Engineer: What is the target?

Analyst: It is a CMP/dCMP-type deaminase domain-containing protein from the Patescibacteria group, possibly just one domain of it. The site for our minibinder spans the target's N-terminal loop, an adjoining helix and nearby strand residues.

Engineer: The target sequence is: MKKDFKKRPSWDKYFMNIAELISYRATCLDRKFGAVIIDNNSKRILSTGYNGSPNKLPHCNDKGCKEINDHCVRTIHAEQNAIIQLAKYGGSNNIDKEKNIFIYLFGRRPCLLCVKILINYGVKKIIFKNSNPPRYGHRKEDEFADEMLKQSHIELIEYNE

The starting binder is: GKYELIEEFELKIEAGSEYEAAAKAIVFLHNELGIVYFEELDKKKKGGKDYRKFKILLESDSVIVVDAVFDFPDEDSDEVDVTLKIYRK

Here is the predicted structure of the unmutated complex.
């Protein structure tokens, strides 16, 4: 037990496991997403988030999914909630100057809106693990998101361990 | 084996579920102690409290065991009282 336990996982595995744990709070029965934002220089966790309805509004497990144009409109995305948490409690003086901010996403890649938010926040690397079946299919929005990430020099990496 | 209590934390955290509470406790311990791996050894509920035991590997290569108690005092409140007792062999 002790010898096996001292085998260190990679940092990506460790933080993705935390993002998975966060995702268990998600109120969507079918799709669970979790997010962990870190300072990769210090390895400190800056914020976490999961997909859920805004406070005091119905959750998917109460009222079922609400979809408009094949897009779920009831919940806030995990990465959005993680950024909101960071904005409420983090200081802006942590943003600049060799910041090496990574986000770990359990569930799937970020959508176009979330990509724009992550770019403006200053994320350097996005690591995601696919854990939900592809339900939306590939969209032109993902192609444009890829273009924006490339132009912003932000890595998008699929975690496959 | 014999594990000795080396540190104790008392926290108030905002969590809407036992999973979120556990995750936030792990995040707290990660930032406080430098965790590189963790494993849940035991989980039980008793008397309105959630008891969890974690085995944790630190950056120093030390192994600790954490007894965590989550007290959910009010169904109308997301505020959770958390006690974390840290043990080392």
């Amino acid at each position: 037990m002790k010898k096996d336990f001292k085998k260190r996982p990679s940092w990506d595995k460790y933080f993705m496991n935390i993002a998975e744990l966060i995702s268990y709070r998600a109120t969507c029965l079918d799709r669970k997403f979790g997010a962990v934002i870190i300072d990769n220089n210090s390895k400190r966790i800056l914020s976490t988030g999961y997909n859920g309805s805004p406070n005091k509004l119905p959750h998917c497990n109460d009222k079922g999914c609400k979809e408009i144009n094949d897009h779920c409109v009831r919940t806030i995305h995990a990465e959005q909630n993680a950024i909101i948490q960071l904005a409420k409690y983090g200081g802006s003086n942590n943003i600049d100057k060799e910041k090496n901010i990574f986000i770990y996403l359990f569930g799937r890649r970020p959508c176009l809106l979330c990509v724009k938010i992550l770019i403006n926040y200053g994320v350097k690397k996005i690591i995601f693990k696919n854990s939900n079946p592809p339900r939306y299919g590939h969209r032109k929005e993902d192609e444009f998101a890829d273009e924006m990430l490339k132009q912003s020099h932000i890595e998008l990496i699929e975690y496959n361990e | 084996g014999k594990y000795e209590l080396i540190e104790e934390f008392e926290l108030k955290i905002e969590a809407g579920s036992e999973y979120e509470a556990a995750a936030k406790a792990i995040v707290f311990l990660h930032n406080e102690l430098g965790i590189v791996y963790f494993e849940e050894l035991d989980k039980k509920k008793k008397g309105g409290k959630d008891y969890r035991k974690f085995k944790i590997l630190l950056e120093s290569d030390s192994v600790i065991v954490v007894d965590a108690v989550f007290d959910f005092p009010d169904e109308d409140s997301d505020e959770v009282d958390v006690t974390l007792k840290i043990y080392r062999k």

How should I read the comparisons?

Analyst: All structures and effects come from computer predictions, and none has been confirmed by experiment. Each candidate is compared with the reference, meaning the best design so far.

Engineer: Take D61W. Binder D61, on the fourth strand, forms a salt bridge with target R8.

Analyst: That is predicted to be strongly deleterious, and the binder no longer has a reliable placement. Tryptophan removes the negative charge and adds a bulky ring, either of which could disturb the pairing with R8.

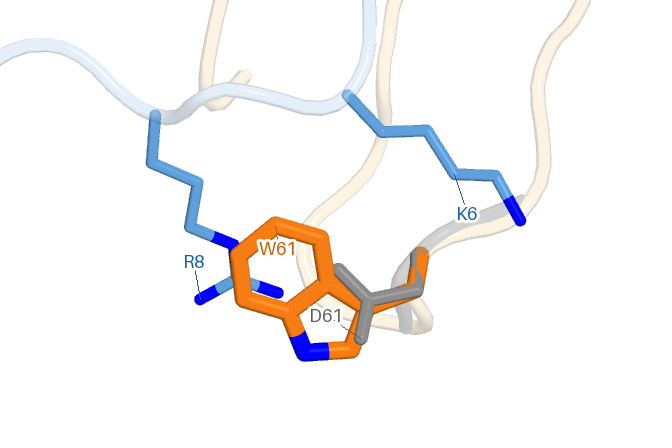
D61W overlaid on the earlier pose near target K6 and R8, with the old side chain gray, the new one orange and target residues blue. Dashes in these pictures mark polar contacts in a single prediction; the text goes by what most predictions agree on, which may be fewer bonds.

Engineer: What about N31Y+L57E+V63F? Binder N31, in the first helix, touches target R44 and hydrogen-bonds to the I45 backbone, while its own backbone bonds to R44. Binder strand residues L57 and V63 rest against target F5.

Analyst: The combination is predicted to be highly deleterious, leaving the docking uncertain. A lost hydrogen bond, a charge beside F5 or crowding could each contribute, and this candidate cannot separate them.

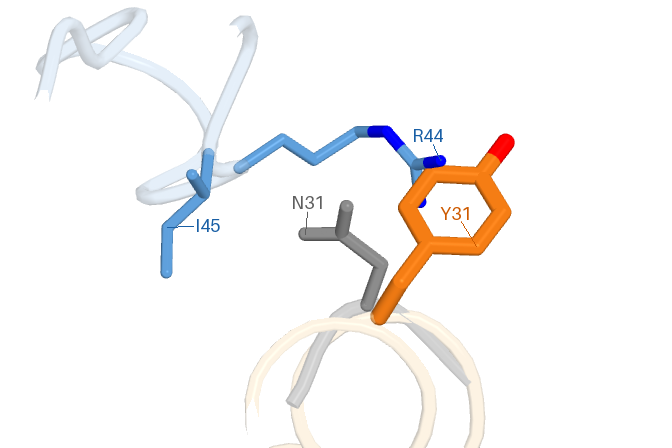
N31Y overlaid on the earlier pose, with target R44 and I45.

Engineer: And E20K+E59P+D61S? Binder helix residue E20 forms a salt bridge with target R25. The loop backbone at E59 hydrogen-bonds to target R8, the partner of D61.

Analyst: A large deleterious effect is predicted, with no trustworthy pose. Both arginines lose their acidic partners, and proline constrains the loop, so there are several plausible causes.

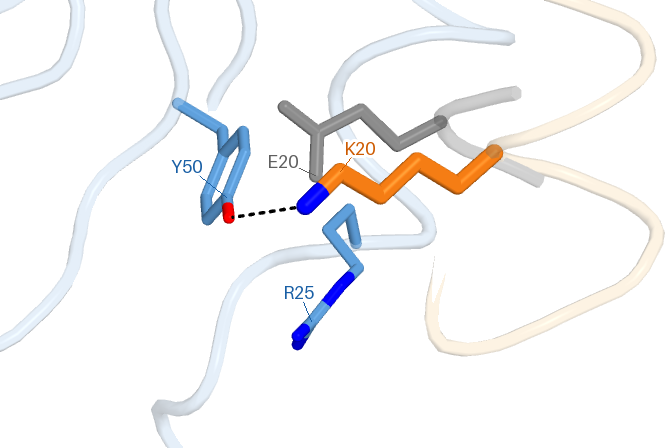
E20K with target R25 and Y50.

Engineer: How does V36I fare? Binder V36, on the second strand, sits against target R8 and W11.

Analyst: It is predicted to be deleterious, and the placement becomes doubtful. Isoleucine adds only one carbon, which suggests little spare room here.

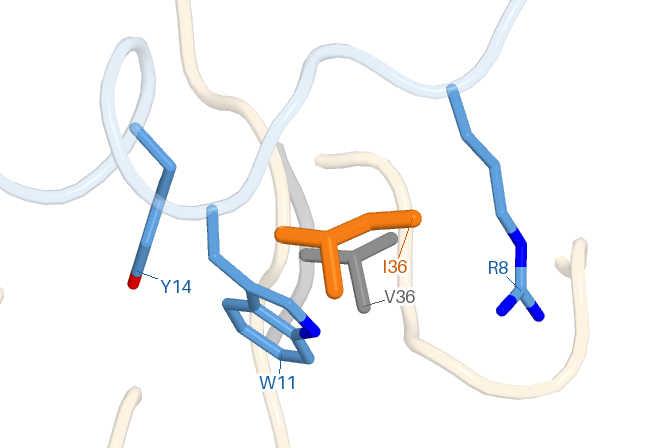
V36I with target R8, W11 and Y14.

Engineer: Consider V27N, in the binder's first helix, where valine touches target I45.

Analyst: This swap is predicted to be severely deleterious, and no dependable complex emerges. A polar amide is probably a poor replacement for a hydrophobic surface against isoleucine.

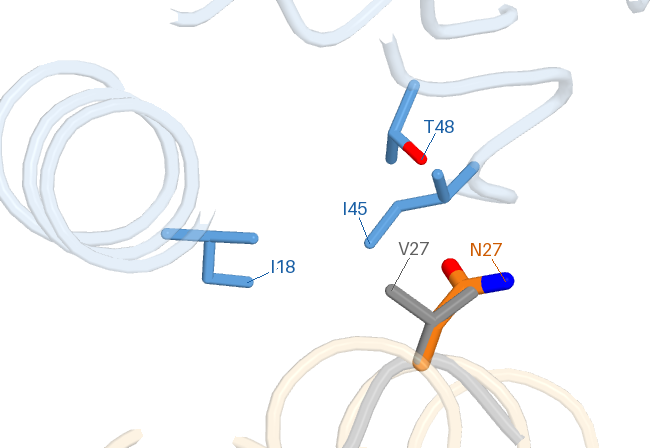
V27N overlaid on the earlier pose, with target I18, I45 and T48.

Engineer: What happens with Y19M+K55V+I56M? Binder helix residue Y19 lies against target Y24. On the third strand, K55 contacts target F5 and I56 only grazes it.

Analyst: Together they are predicted to be beneficial, so this candidate becomes the reference. M19 reaches target L21 as well as Y24, V55 stays against F5, and M56 has no consistent contact. Elsewhere, the binder's I35 backbone gains a hydrogen bond to target Y14 and binder E39 forms a salt bridge with target K3, while binder A23 loses touch with target I22. Better hydrophobic fit may explain the gain, but no single swap can be credited.

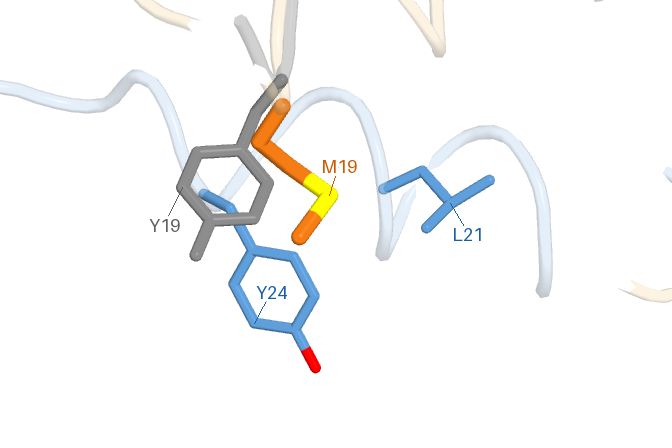
Y19M with target L21 and Y24.

Engineer: Now N31L. In this reference, binder N31 lies against both target R44 and I45 and retains its hydrogen bonds to them.

Analyst: Leucine is predicted to be strongly deleterious, and confidence in the pose is lost. It is similar in size but cannot hydrogen-bond through its side chain, so the bond to the I45 backbone probably matters.

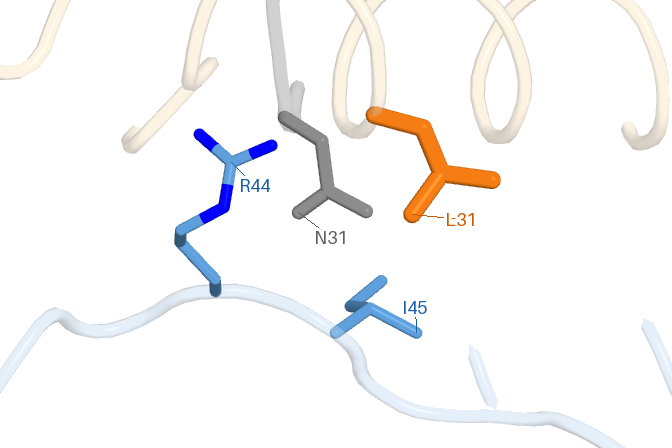
N31L with target R44 and I45.

Engineer: What about L58Q, on the binder's third strand? The L58 backbone hydrogen-bonds to target R8.

Analyst: That one is predicted to be neutral, and the reference stands. Q58 only brushes R8, so the earlier bond appears dispensable.

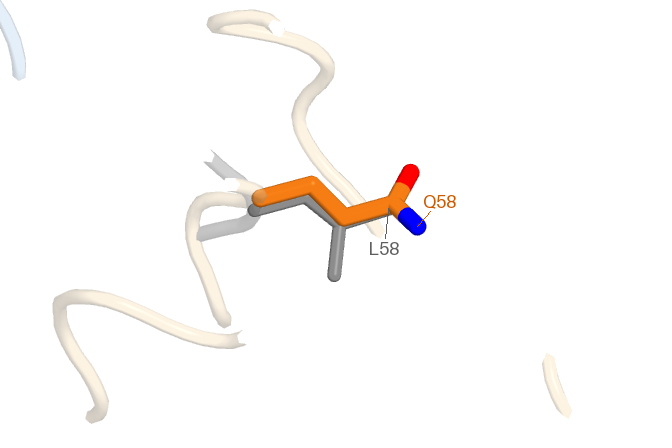
L58Q, with no target residue near enough to be drawn.

Engineer: How about N31Q, where the binder's asparagine bonds to target R44 and I45?

Analyst: The prediction is deleterious, with an unresolved binding position. Glutamine keeps the amide but holds it one carbon farther out, probably a poor distance for the I45 backbone.

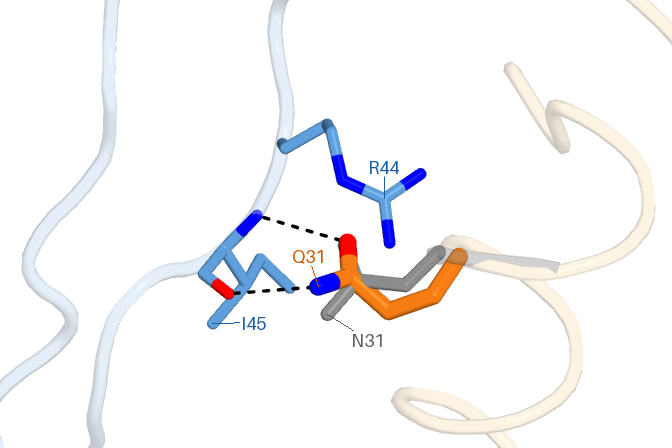
N31Q with target R44 and I45.

Engineer: Take I26F+Y37L+E39Y. Binder helix residue I26 grazes target L21. On the second strand, Y37 lies against target F5 and P9, and E39 pairs with target K3.

Analyst: This set is predicted to be very deleterious, with no credible docking. Phenylalanine might crowd the helix while the other swaps reshape contacts with the target's loop, but their shares are unknown.

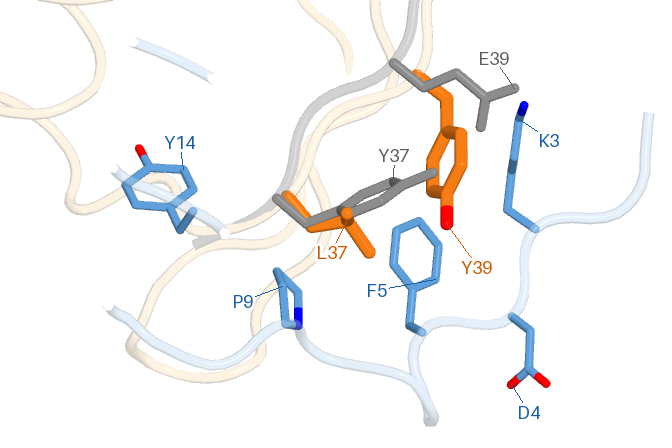
Y37L+E39Y with target K3, D4, F5, P9 and Y14.

Engineer: And Y37F+E39Q+D61E? Those binder residues contact target F5 and P9, K3, and R8, respectively.

Analyst: Although each swap is conservative, the trio is predicted to be deleterious and the pose is uncertain. It removes a hydroxyl, neutralizes one acid and lengthens another. Any of those could upset the polar contacts around the target's loop.

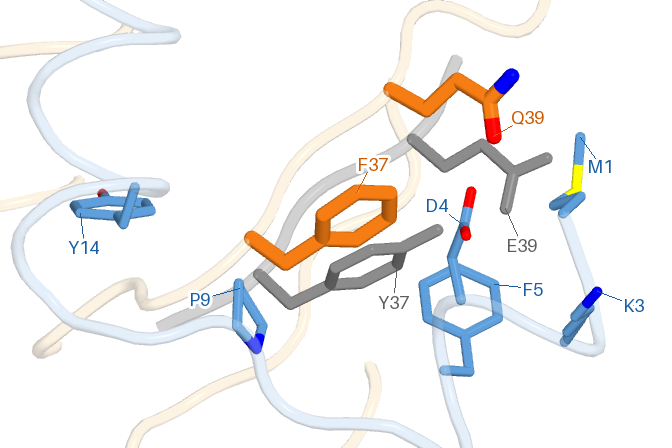
Y37F+E39Q with target M1, K3, D4, F5, P9 and Y14.

Engineer: What does S17D do? Binder S17 sits in a loop and has no persistent target contact.

Analyst: It is predicted to be beneficial, and it joins the reference. D17 makes only glancing contact with target R25. Attraction between their charges could help, though so light a contact does not fully explain the result.

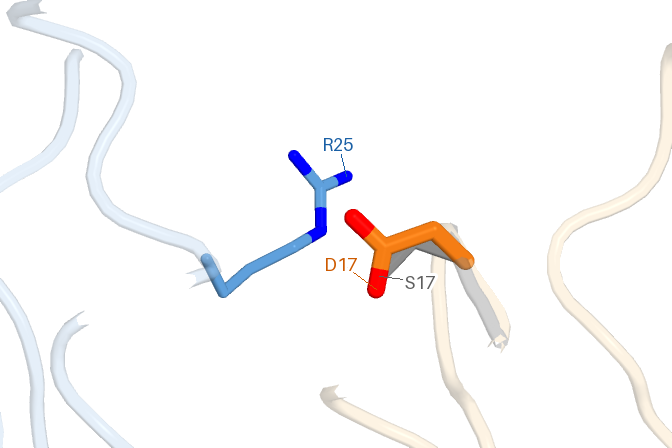
S17D with target R25.

Engineer: Consider N31D, with binder N31 still bonded to target R44 and I45.

Analyst: Aspartate is predicted to be strongly deleterious, leaving no reliable arrangement. It has nearly the same shape as asparagine but lacks the amide's hydrogen-bond donor. Together with the leucine and glutamine results, this suggests the I45 backbone needs a donor at just the right distance.

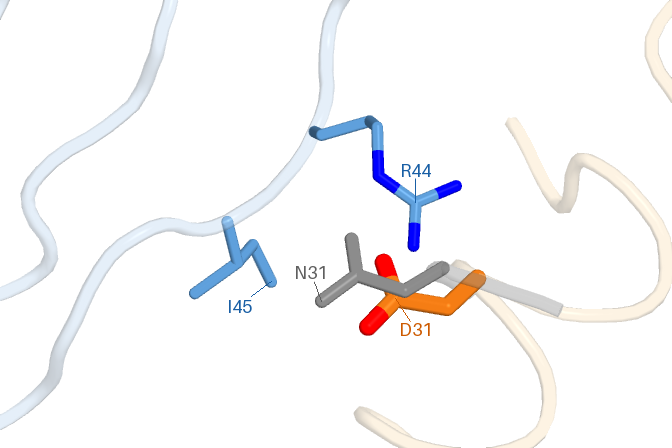
N31D with target R44 and I45.

Engineer: What about Y3W+A23F+M56V? Binder helix residue A23 touches target L21. Neither Y3, in a binder loop, nor M56 keeps a regular target contact.

Analyst: A heavily deleterious effect is predicted, and the binder's position is unsettled. Phenylalanine may be too large for the space alanine occupies, although the other swaps could affect the binder's fold.

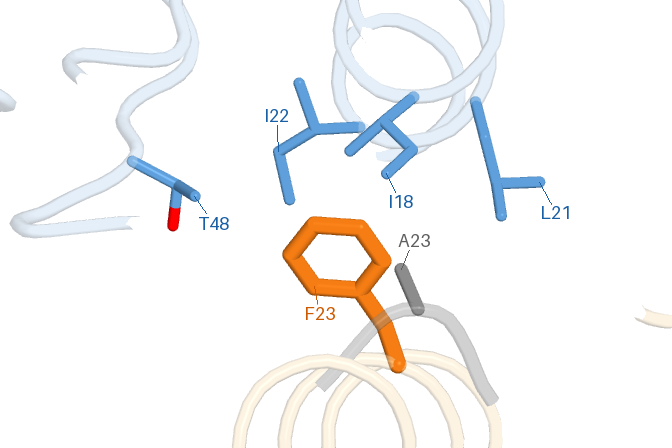
A23F with target I18, L21, I22 and T48.

Engineer: And E39L alone? In the current reference, binder E39 no longer has a stable target contact.

Analyst: The swap is predicted to be deleterious. L39 makes no lasting contact either, and binder L57 picks up a contact with target R8. These contacts do not explain the decline.

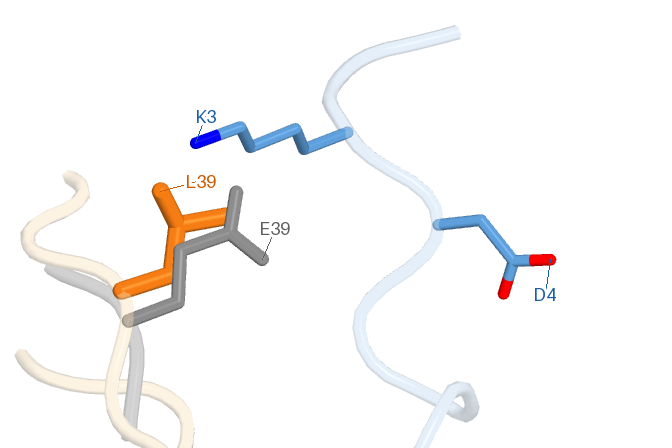
E39L with target K3 and D4.

Engineer: How does Y37K fare? The binder's tyrosine rests against target F5 and P9.

Analyst: Lysine is predicted to be strongly beneficial, making this the new reference. K37 keeps both contacts and adds hydrogen bonds to the backbone of target D4, F5 and K7. Binder E39 now touches target F5, and binder L57 and V63 reach target K6. The lysine's carbon chain probably preserves the packing while its charged tip gathers the loop's carbonyl oxygens, which the earlier leucine and phenylalanine could not do.

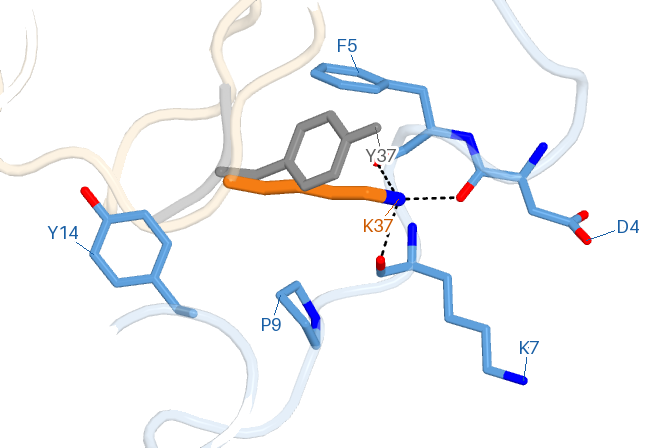
Y37K with target D4, F5, K7, P9 and Y14.

Engineer: What about L57F+E59K+V63I? Binder L57 contacts target F5 and K6, V63 contacts those and M1, and the E59 backbone bonds to target R8.

Analyst: The combination is predicted to be severely deleterious. K59 keeps the backbone bond, but neither F57 nor I63 holds a target contact. Binder K37 loses its bond and packing with target F5, and binder E39 loses F5 too. The larger side chains may displace the target's loop, though the charge reversal could also contribute.

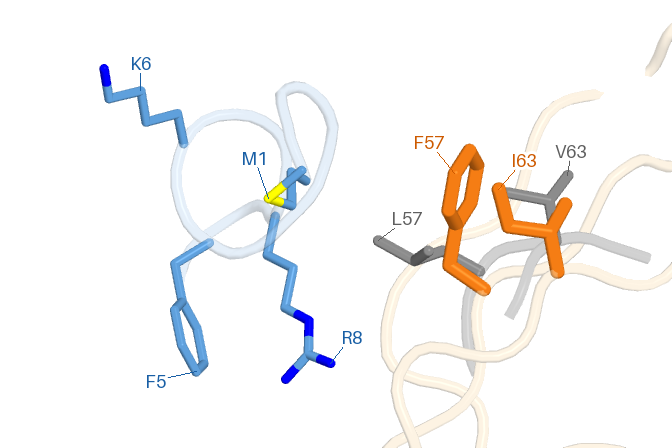
V63I+L57F with target M1, F5, K6 and R8.

Engineer: Which design is best overall?

Analyst: The one carrying S17D+Y19M+Y37K+K55V+I56M. It is predicted to be far better than the start, with a confidently modelled interface.

Its sequence is: GKYELIEEFELKIEAGDEMEAAAKAIVFLHNELGIVKFEELDKKKKGGKDYRKFVMLLESDSVIVVDAVFDFPDEDSDEVDVTLKIYRK

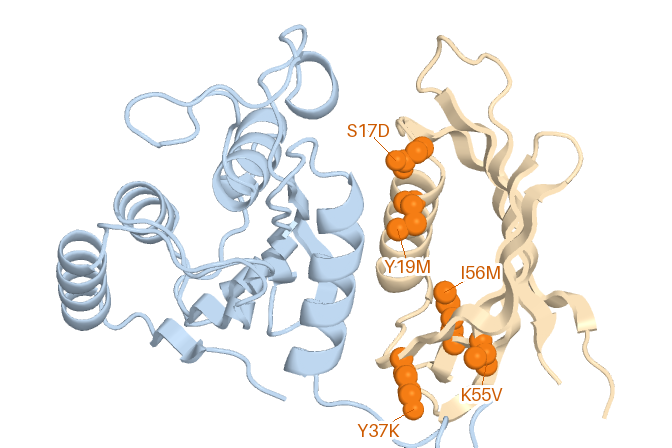
The whole final complex, with the target pale blue, the binder pale orange and side chains that differ from the start as orange spheres.

Engineer: So what does this target want from a binder?

Analyst: At the target's N-terminal loop, the predictions favor lysine at binder position 37 to bond with the backbone, alongside the aliphatic V55, L57 and V63 around target F5. They favor valine at binder position 36 against target R8 and W11, and aspartate at 61 to pair with R8.

On the binder's helix, they favor asparagine at 31 and hydrophobic V27, both facing target I45. Binder H30, I35 and F38 meet target Y14 throughout or by the end, though they are untested. Near target R25, the preferred design has the acids D17 and E20, with M19 against target Y24 and a small A23 against target L21.

The predictions argue against replacing binder N31, making position 27 polar, enlarging 36, or putting tryptophan at 61 or leucine at 39. Added bulk at binder positions 23, 57 and 63 and a positive charge at 20 also look unfavorable, though that evidence comes only from combined swaps.